The target is a DUF2188 domain-containing protein from Caulobacterales, with this sequence: MDVEKPTAMQIIVAWRDNKWVVLRNTTEVGAYAYRMHAMDMARTLSAEAQADGLECYMLVREQNGRWEEYPCPKP

Our binder, a nanobody, starts out as: EVQLVESGGGLVQPGRSLTLSCAASGFTVSTSLSGWYRQAPGKQRELVAAIVETIIIYADSVKGRFTISRDNAKNSIYLQMNSLRPEDTALYYCAALPDTPDLETYWGQGTQVTVSS

Every structure and every effect on binding here is a model's prediction, presumably a reasonable guess, but never a measurement.

We begin with leucine in place of the binder's Glu53, and this candidate scores below the starting design, our current lead. Glu53, in CDR2, rests against the target's Arg66 and Trp67 and hydrogen-bonds to the Trp67 backbone. With leucine, the model cannot place the binder reliably, so we can only infer that this spot prefers a polar side chain.

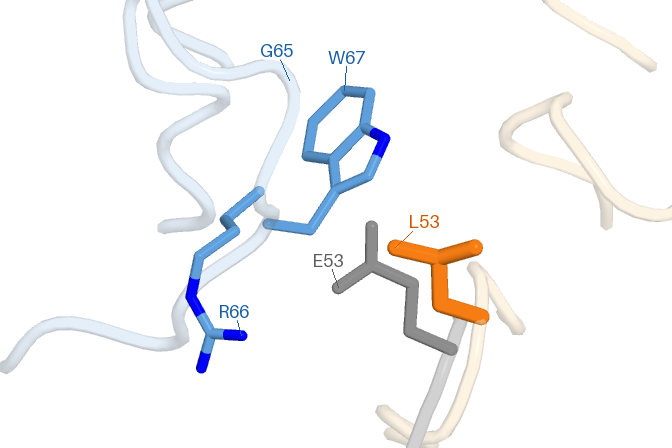
Leucine in place of Glu53, with the old side chain gray, the new one orange, and target residues Gly65, Arg66 and Trp67 blue. In every panel, a dashed line is a polar contact in that particular model; only those that persist from model to model count as bonds in the text.

Next come glutamine in place of Leu33 and threonine in place of Ile57, which together are expected to reduce affinity sharply. Leu33, in CDR1, sits against the target's Ile12, Leu59 and Trp67, while Ile57, in CDR2, meets its Tyr57, Leu59 and Glu69. No dependable complex emerges. Polar side chains probably suit this largely hydrophobic surface poorly, though we cannot divide the blame between the edits.

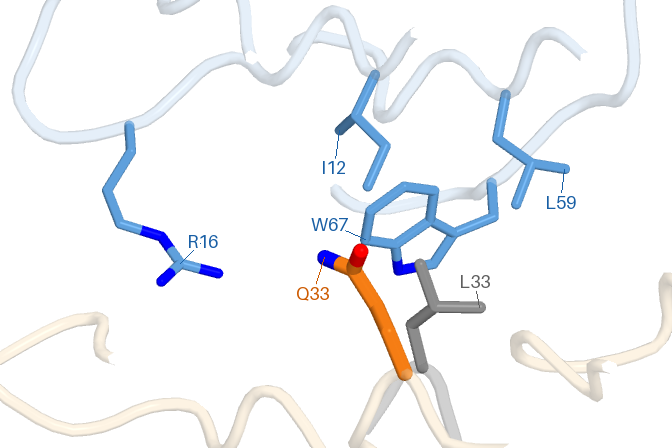
Glutamine in place of Leu33, laid onto the lead's pose beside target Ile12, Arg16, Leu59 and Trp67.

With aspartate in place of Glu53, the candidate scores level with the current lead, which we keep. The shorter acid gives up contact with the target's Arg66 but still touches Trp67 and bonds to its backbone. That suggests Trp67 is the more important partner.

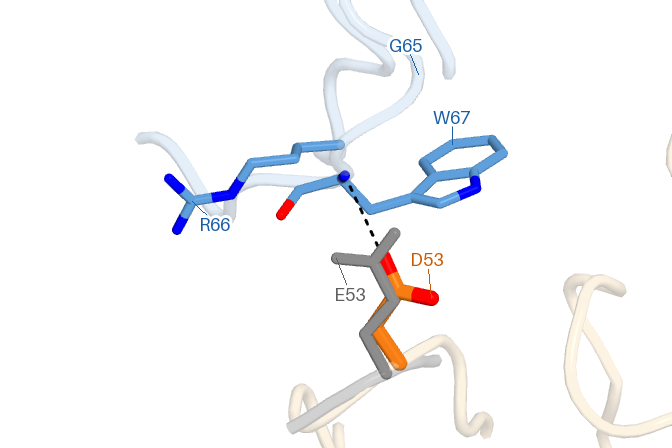
Aspartate in place of Glu53, near target Gly65, Arg66 and Trp67.

Moving to CDR3, arginine in place of Leu103 makes the nanobody less likely to bind, by the model. The leucine lies against the target's Arg16 and Val21. Arginine would bring one positive charge up to another, a plausible cost, but the modelled arrangement is too uncertain to confirm it.

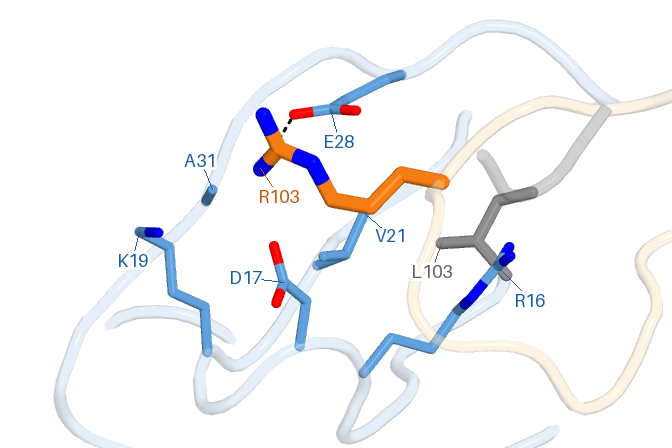
Arginine in place of Leu103, with target residues including Arg16, Lys19 and Val21.

Now take leucine in place of Ile55 together with glutamate in place of Asp99. The pair scores below the current lead. Ile55, in CDR2, touches the target's Leu59, Trp67 and Glu68, and Asp99, in CDR3, forms salt bridges with its Arg16 and Arg61. Both edits preserve chemical character, yet the binder no longer docks convincingly. Shape or reach may matter at one position or both.

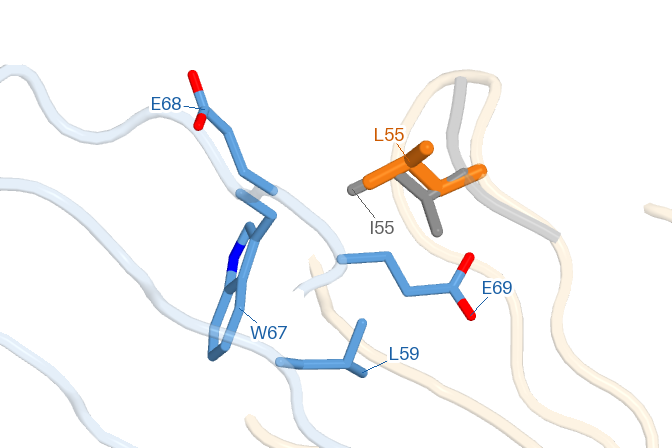
Leucine in place of Ile55, beside target Leu59, Trp67, Glu68 and Glu69.

Phenylalanine in place of Leu103, combined with histidine in place of Thr105, is expected to enhance affinity. The phenylalanine keeps leucine's contacts with the target's Arg16 and Val21 and also reaches Ala14. The histidine, likewise in CDR3, leans on the target's Thr26 as threonine does. Elsewhere, binder Lys43, Ile55 and Leu97 pick up target Glu4, Glu69 and Leu23, respectively. A broad aromatic ring may cover its patch more fully, but neither edit is tested alone, so the gain belongs to the pair. This becomes the current lead, and both edits carry forward.

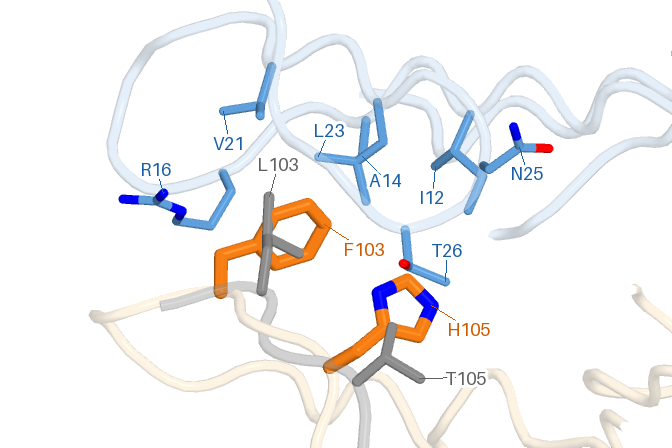
Phenylalanine in place of Leu103 and histidine in place of Thr105, with target residues including Ala14, Arg16, Val21 and Thr26.

Back in CDR2, leucine in place of Val52 scores far below our new lead. Valine nestles against the target's Trp67, and with leucine the model finds no placement it trusts. Both are hydrophobic, so the likely trouble is a lack of room for the longer side chain.

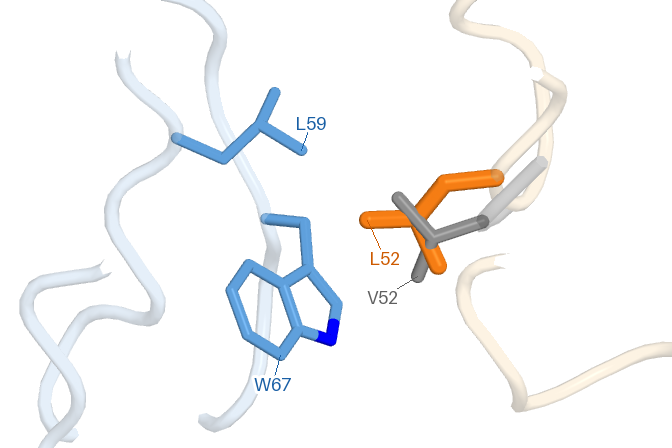
Leucine in place of Val52, next to target Leu59 and Trp67.

What about serine in place of Val52? It is expected to reduce affinity. Serine still touches the target's Trp67, and binder Thr54 gains a hydrogen bond to that residue's backbone. However, binder Glu53 loses its own bond there and its contact with target Arg66, while binder Leu33 slips off target Ile12. Taking both substitutions together, a compact nonpolar side chain seems to seat this region best.

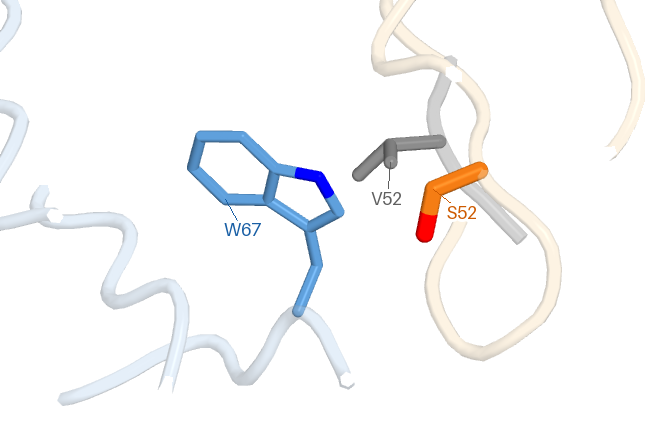
Serine in place of Val52, next to target Trp67.

Asparagine in place of Ile55 leaves predicted affinity about where it is. Isoleucine lies across the target's Leu59, Trp67, Glu68 and Glu69. Asparagine keeps only the packing against Glu68, but hydrogen-bonds to the backbones of Trp67 and Glu69. Elsewhere, the backbone of binder Asp60 bonds to target Tyr57, and binder Leu97 leaves target Leu23. Hydrogen bonds along the strand apparently make up for lost hydrophobic contact. The edit is not carried forward.

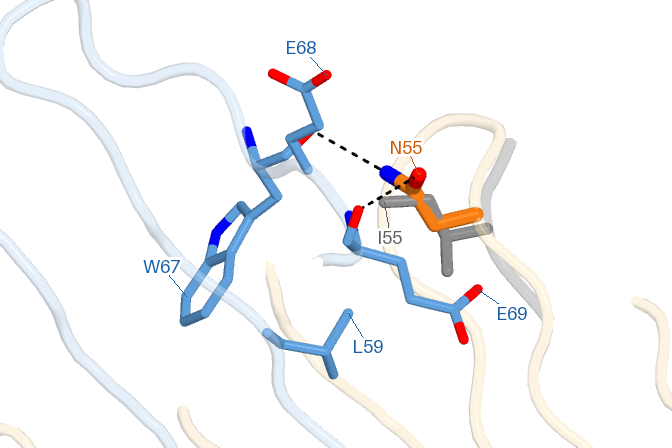
Asparagine in place of Ile55, alongside target Leu59, Trp67, Glu68 and Glu69.

Pair asparagine in place of Ile55 with tryptophan in place of Pro101, and the model finds binding far less likely. The backbone of Pro101, in CDR3, hydrogen-bonds to the target's Arg16, whereas tryptophan only grazes that residue. Asparagine now holds just the backbone of target Trp67. Since asparagine alone is neutral, the tryptophan looks responsible, at least in this combination. Perhaps proline's rigidity shapes the loop to receive the arginine.

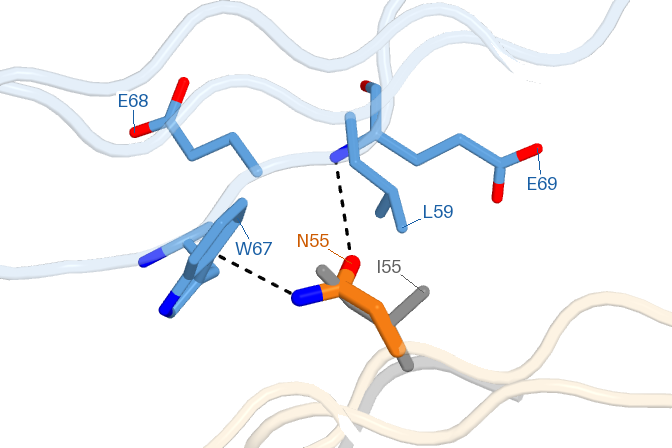
Asparagine in place of Ile55 in the paired candidate, with target Leu59, Trp67, Glu68 and Glu69.

A candidate with valine in place of Glu53 scores below the current lead. Glutamate's contacts with the target's Arg66 and Trp67 disappear, hydrogen bond included, and valine finds no lasting partner. Binder Leu97 also loses target Leu23. So leucine and valine both fall short here while aspartate holds level, which points to the hydrogen bond as the useful feature.

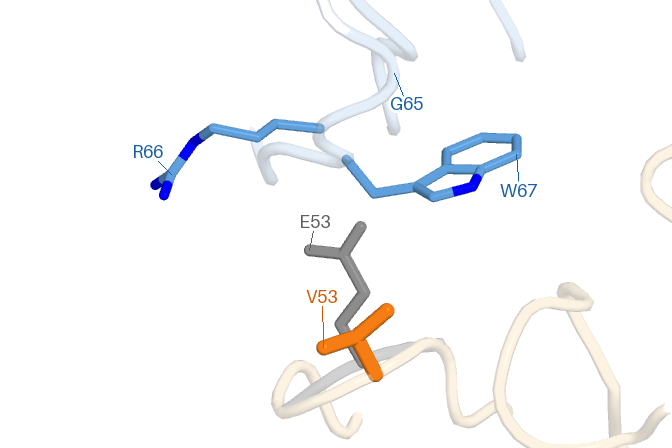
Valine in place of Glu53, near target Gly65, Arg66 and Trp67.

With asparagine in place of His105, the model expects reduced affinity. Asparagine stays against the target's Thr26, like histidine, and even adds a hydrogen bond to its backbone, though binder Leu97 parts from target Leu23. That loss also occurs in a neutral candidate, so the contacts offer no clear explanation. Notice that an extra hydrogen bond does not guarantee a gain.

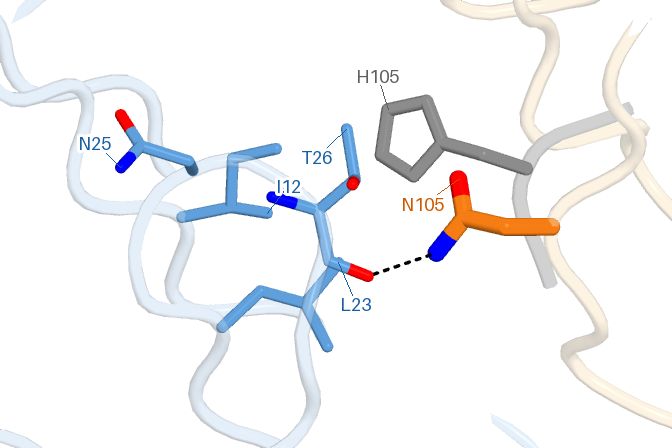
Asparagine in place of His105, among target Ile12, Leu23, Asn25 and Thr26.

Leucine in place of Ile55, this time with glycine in place of Asp99, scores far below the current lead. In the lead, Ile55 spans the target's Leu59 and Trp67 through Glu69, and Asp99 forms a salt bridge with its Arg61. Glycine removes that charge and may loosen CDR3. That is a reasonable suspicion, but the edits come together and there is no trustworthy structure to inspect.

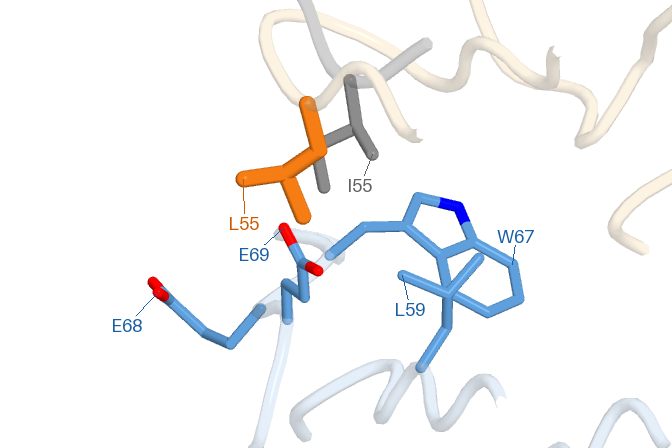
Leucine in place of Ile55, shown with target Leu59, Trp67, Glu68 and Glu69.

Consider glutamate in place of Leu33 and valine in place of Phe103. By the model, this candidate is much less likely to bind, and its position on the target is unresolved. Glutamate would put a charge where leucine meets the target's Ile12, Leu59 and Trp67, and valine would cover less of its Ala14, Arg16 and Val21 than the ring does. Either could be costly.

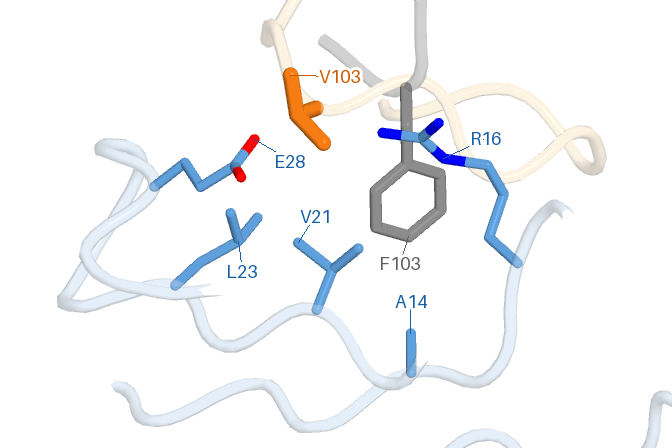
Valine in place of Phe103, laid onto the lead's pose near target Ala14, Arg16, Val21 and Leu23.

Arginine in place of Leu33, with threonine in place of Asp99, is expected to reduce affinity greatly. Again the model settles on no clear complex. A charge would face the target's hydrophobic Ile12, Leu59 and Trp67, and the salt bridge to its Arg61 would go. Every candidate with a polar or charged residue at binder position 33 has dropped steeply, although each carries a second edit.

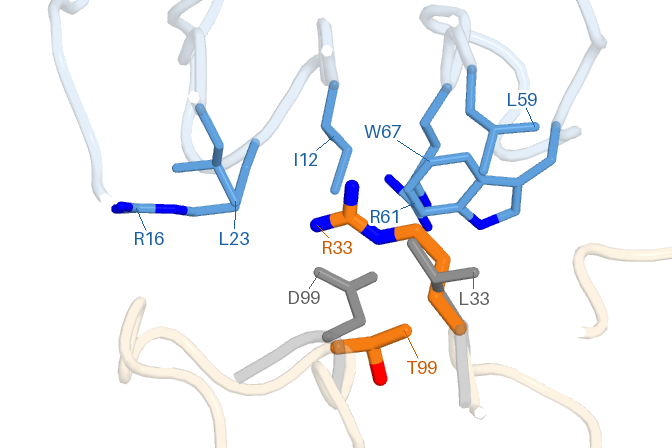
Arginine in place of Leu33 and threonine in place of Asp99, laid onto the lead's pose with target residues including Ile12, Arg16, Leu59, Arg61 and Trp67.

Glutamate in place of Asp102 scores on a par with the current lead, which stays. This CDR3 aspartate only brushes the target's Arg16, and glutamate makes no consistent contact, so the position probably contributes little directly. Binder Leu97 loses target Leu23 without evident cost.

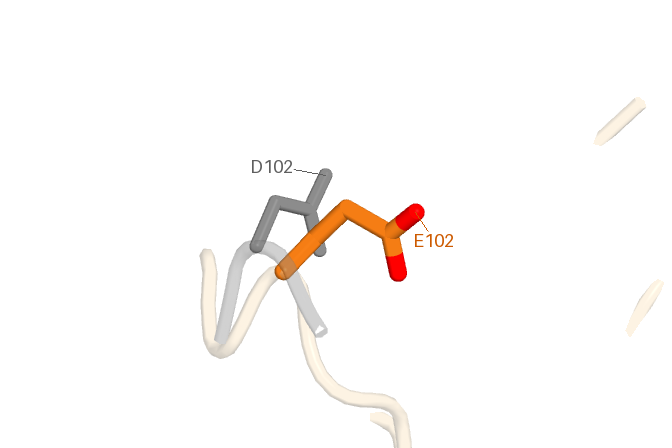
Glutamate in place of Asp102, with no target residue near enough to draw.

Now threonine in place of Ala59, in CDR2: this candidate scores far above the current lead and replaces it. Alanine has only glancing contact with the target's Glu55 and Tyr57, and threonine adds an equally faint touch on Ala8. The clearer changes lie in the binder's framework. Gln44 gains a backbone-to-backbone hydrogen bond with target Glu4, Glu46 settles against target Pro6, and Leu47 against target Gln10. Meanwhile, binder Tyr37 loses its hydrogen bond to that glutamine, and Leu97 its contact with target Leu23. Threonine may subtly reseat the framework, but its own contacts do not explain so large a gain.

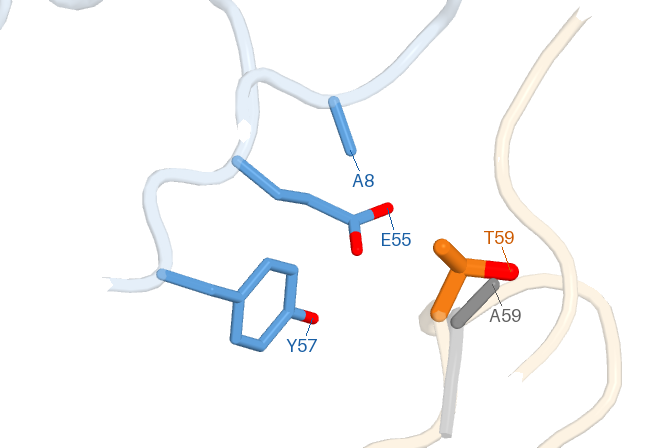
Threonine in place of Ala59, near target Ala8, Glu55 and Tyr57.

That candidate is the best overall, scoring far above the start with a confidently predicted interface. It carries threonine in place of Ala59, phenylalanine in place of Leu103 and histidine in place of Thr105.

Here is its sequence: EVQLVESGGGLVQPGRSLTLSCAASGFTVSTSLSGWYRQAPGKQRELVAAIVETIIIYTDSVKGRFTISRDNAKNSIYLQMNSLRPEDTALYYCAALPDTPDFEHYWGQGTQVTVSS

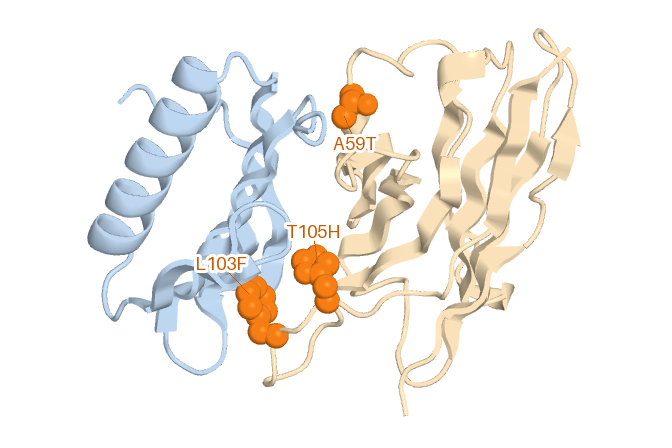
The whole final complex, with the target pale blue, the binder pale orange, and side chains that differ from the start as orange spheres.

So what does this target want? The predictions favor hydrophobic cover for its strands around Ile12, Tyr57, Leu59 and Trp67, supplied by the binder's Leu33, Val52, Ile55 and Ile57. Binder position 52 does best with valine among the residues tried, while 55 also accepts an asparagine that bonds to the target's backbone. At binder position 53, either acid serves, hydrogen-bonding to the backbone of target Trp67.

In CDR3, the predictions favor Asp99 facing the target's Arg16 and Arg61, proline at 101, and the pairing of Phe103 with His105. In the final complex, the phenylalanine covers target Ala14, Arg16, Val21 and Leu23, and the histidine rests on target Thr26. They also favor threonine at binder position 59, with framework residues from Gly42 to Leu47 lying along the target's N-terminal stretch.

What the predictions argue against on the binder is leucine or serine at 52, an aliphatic side chain at 53, tryptophan at 101, a positive charge at 103 and asparagine at 105. On the weaker evidence of paired edits, they also counsel against making 33 or 57 polar, shrinking 103, or giving up the aspartate at 99.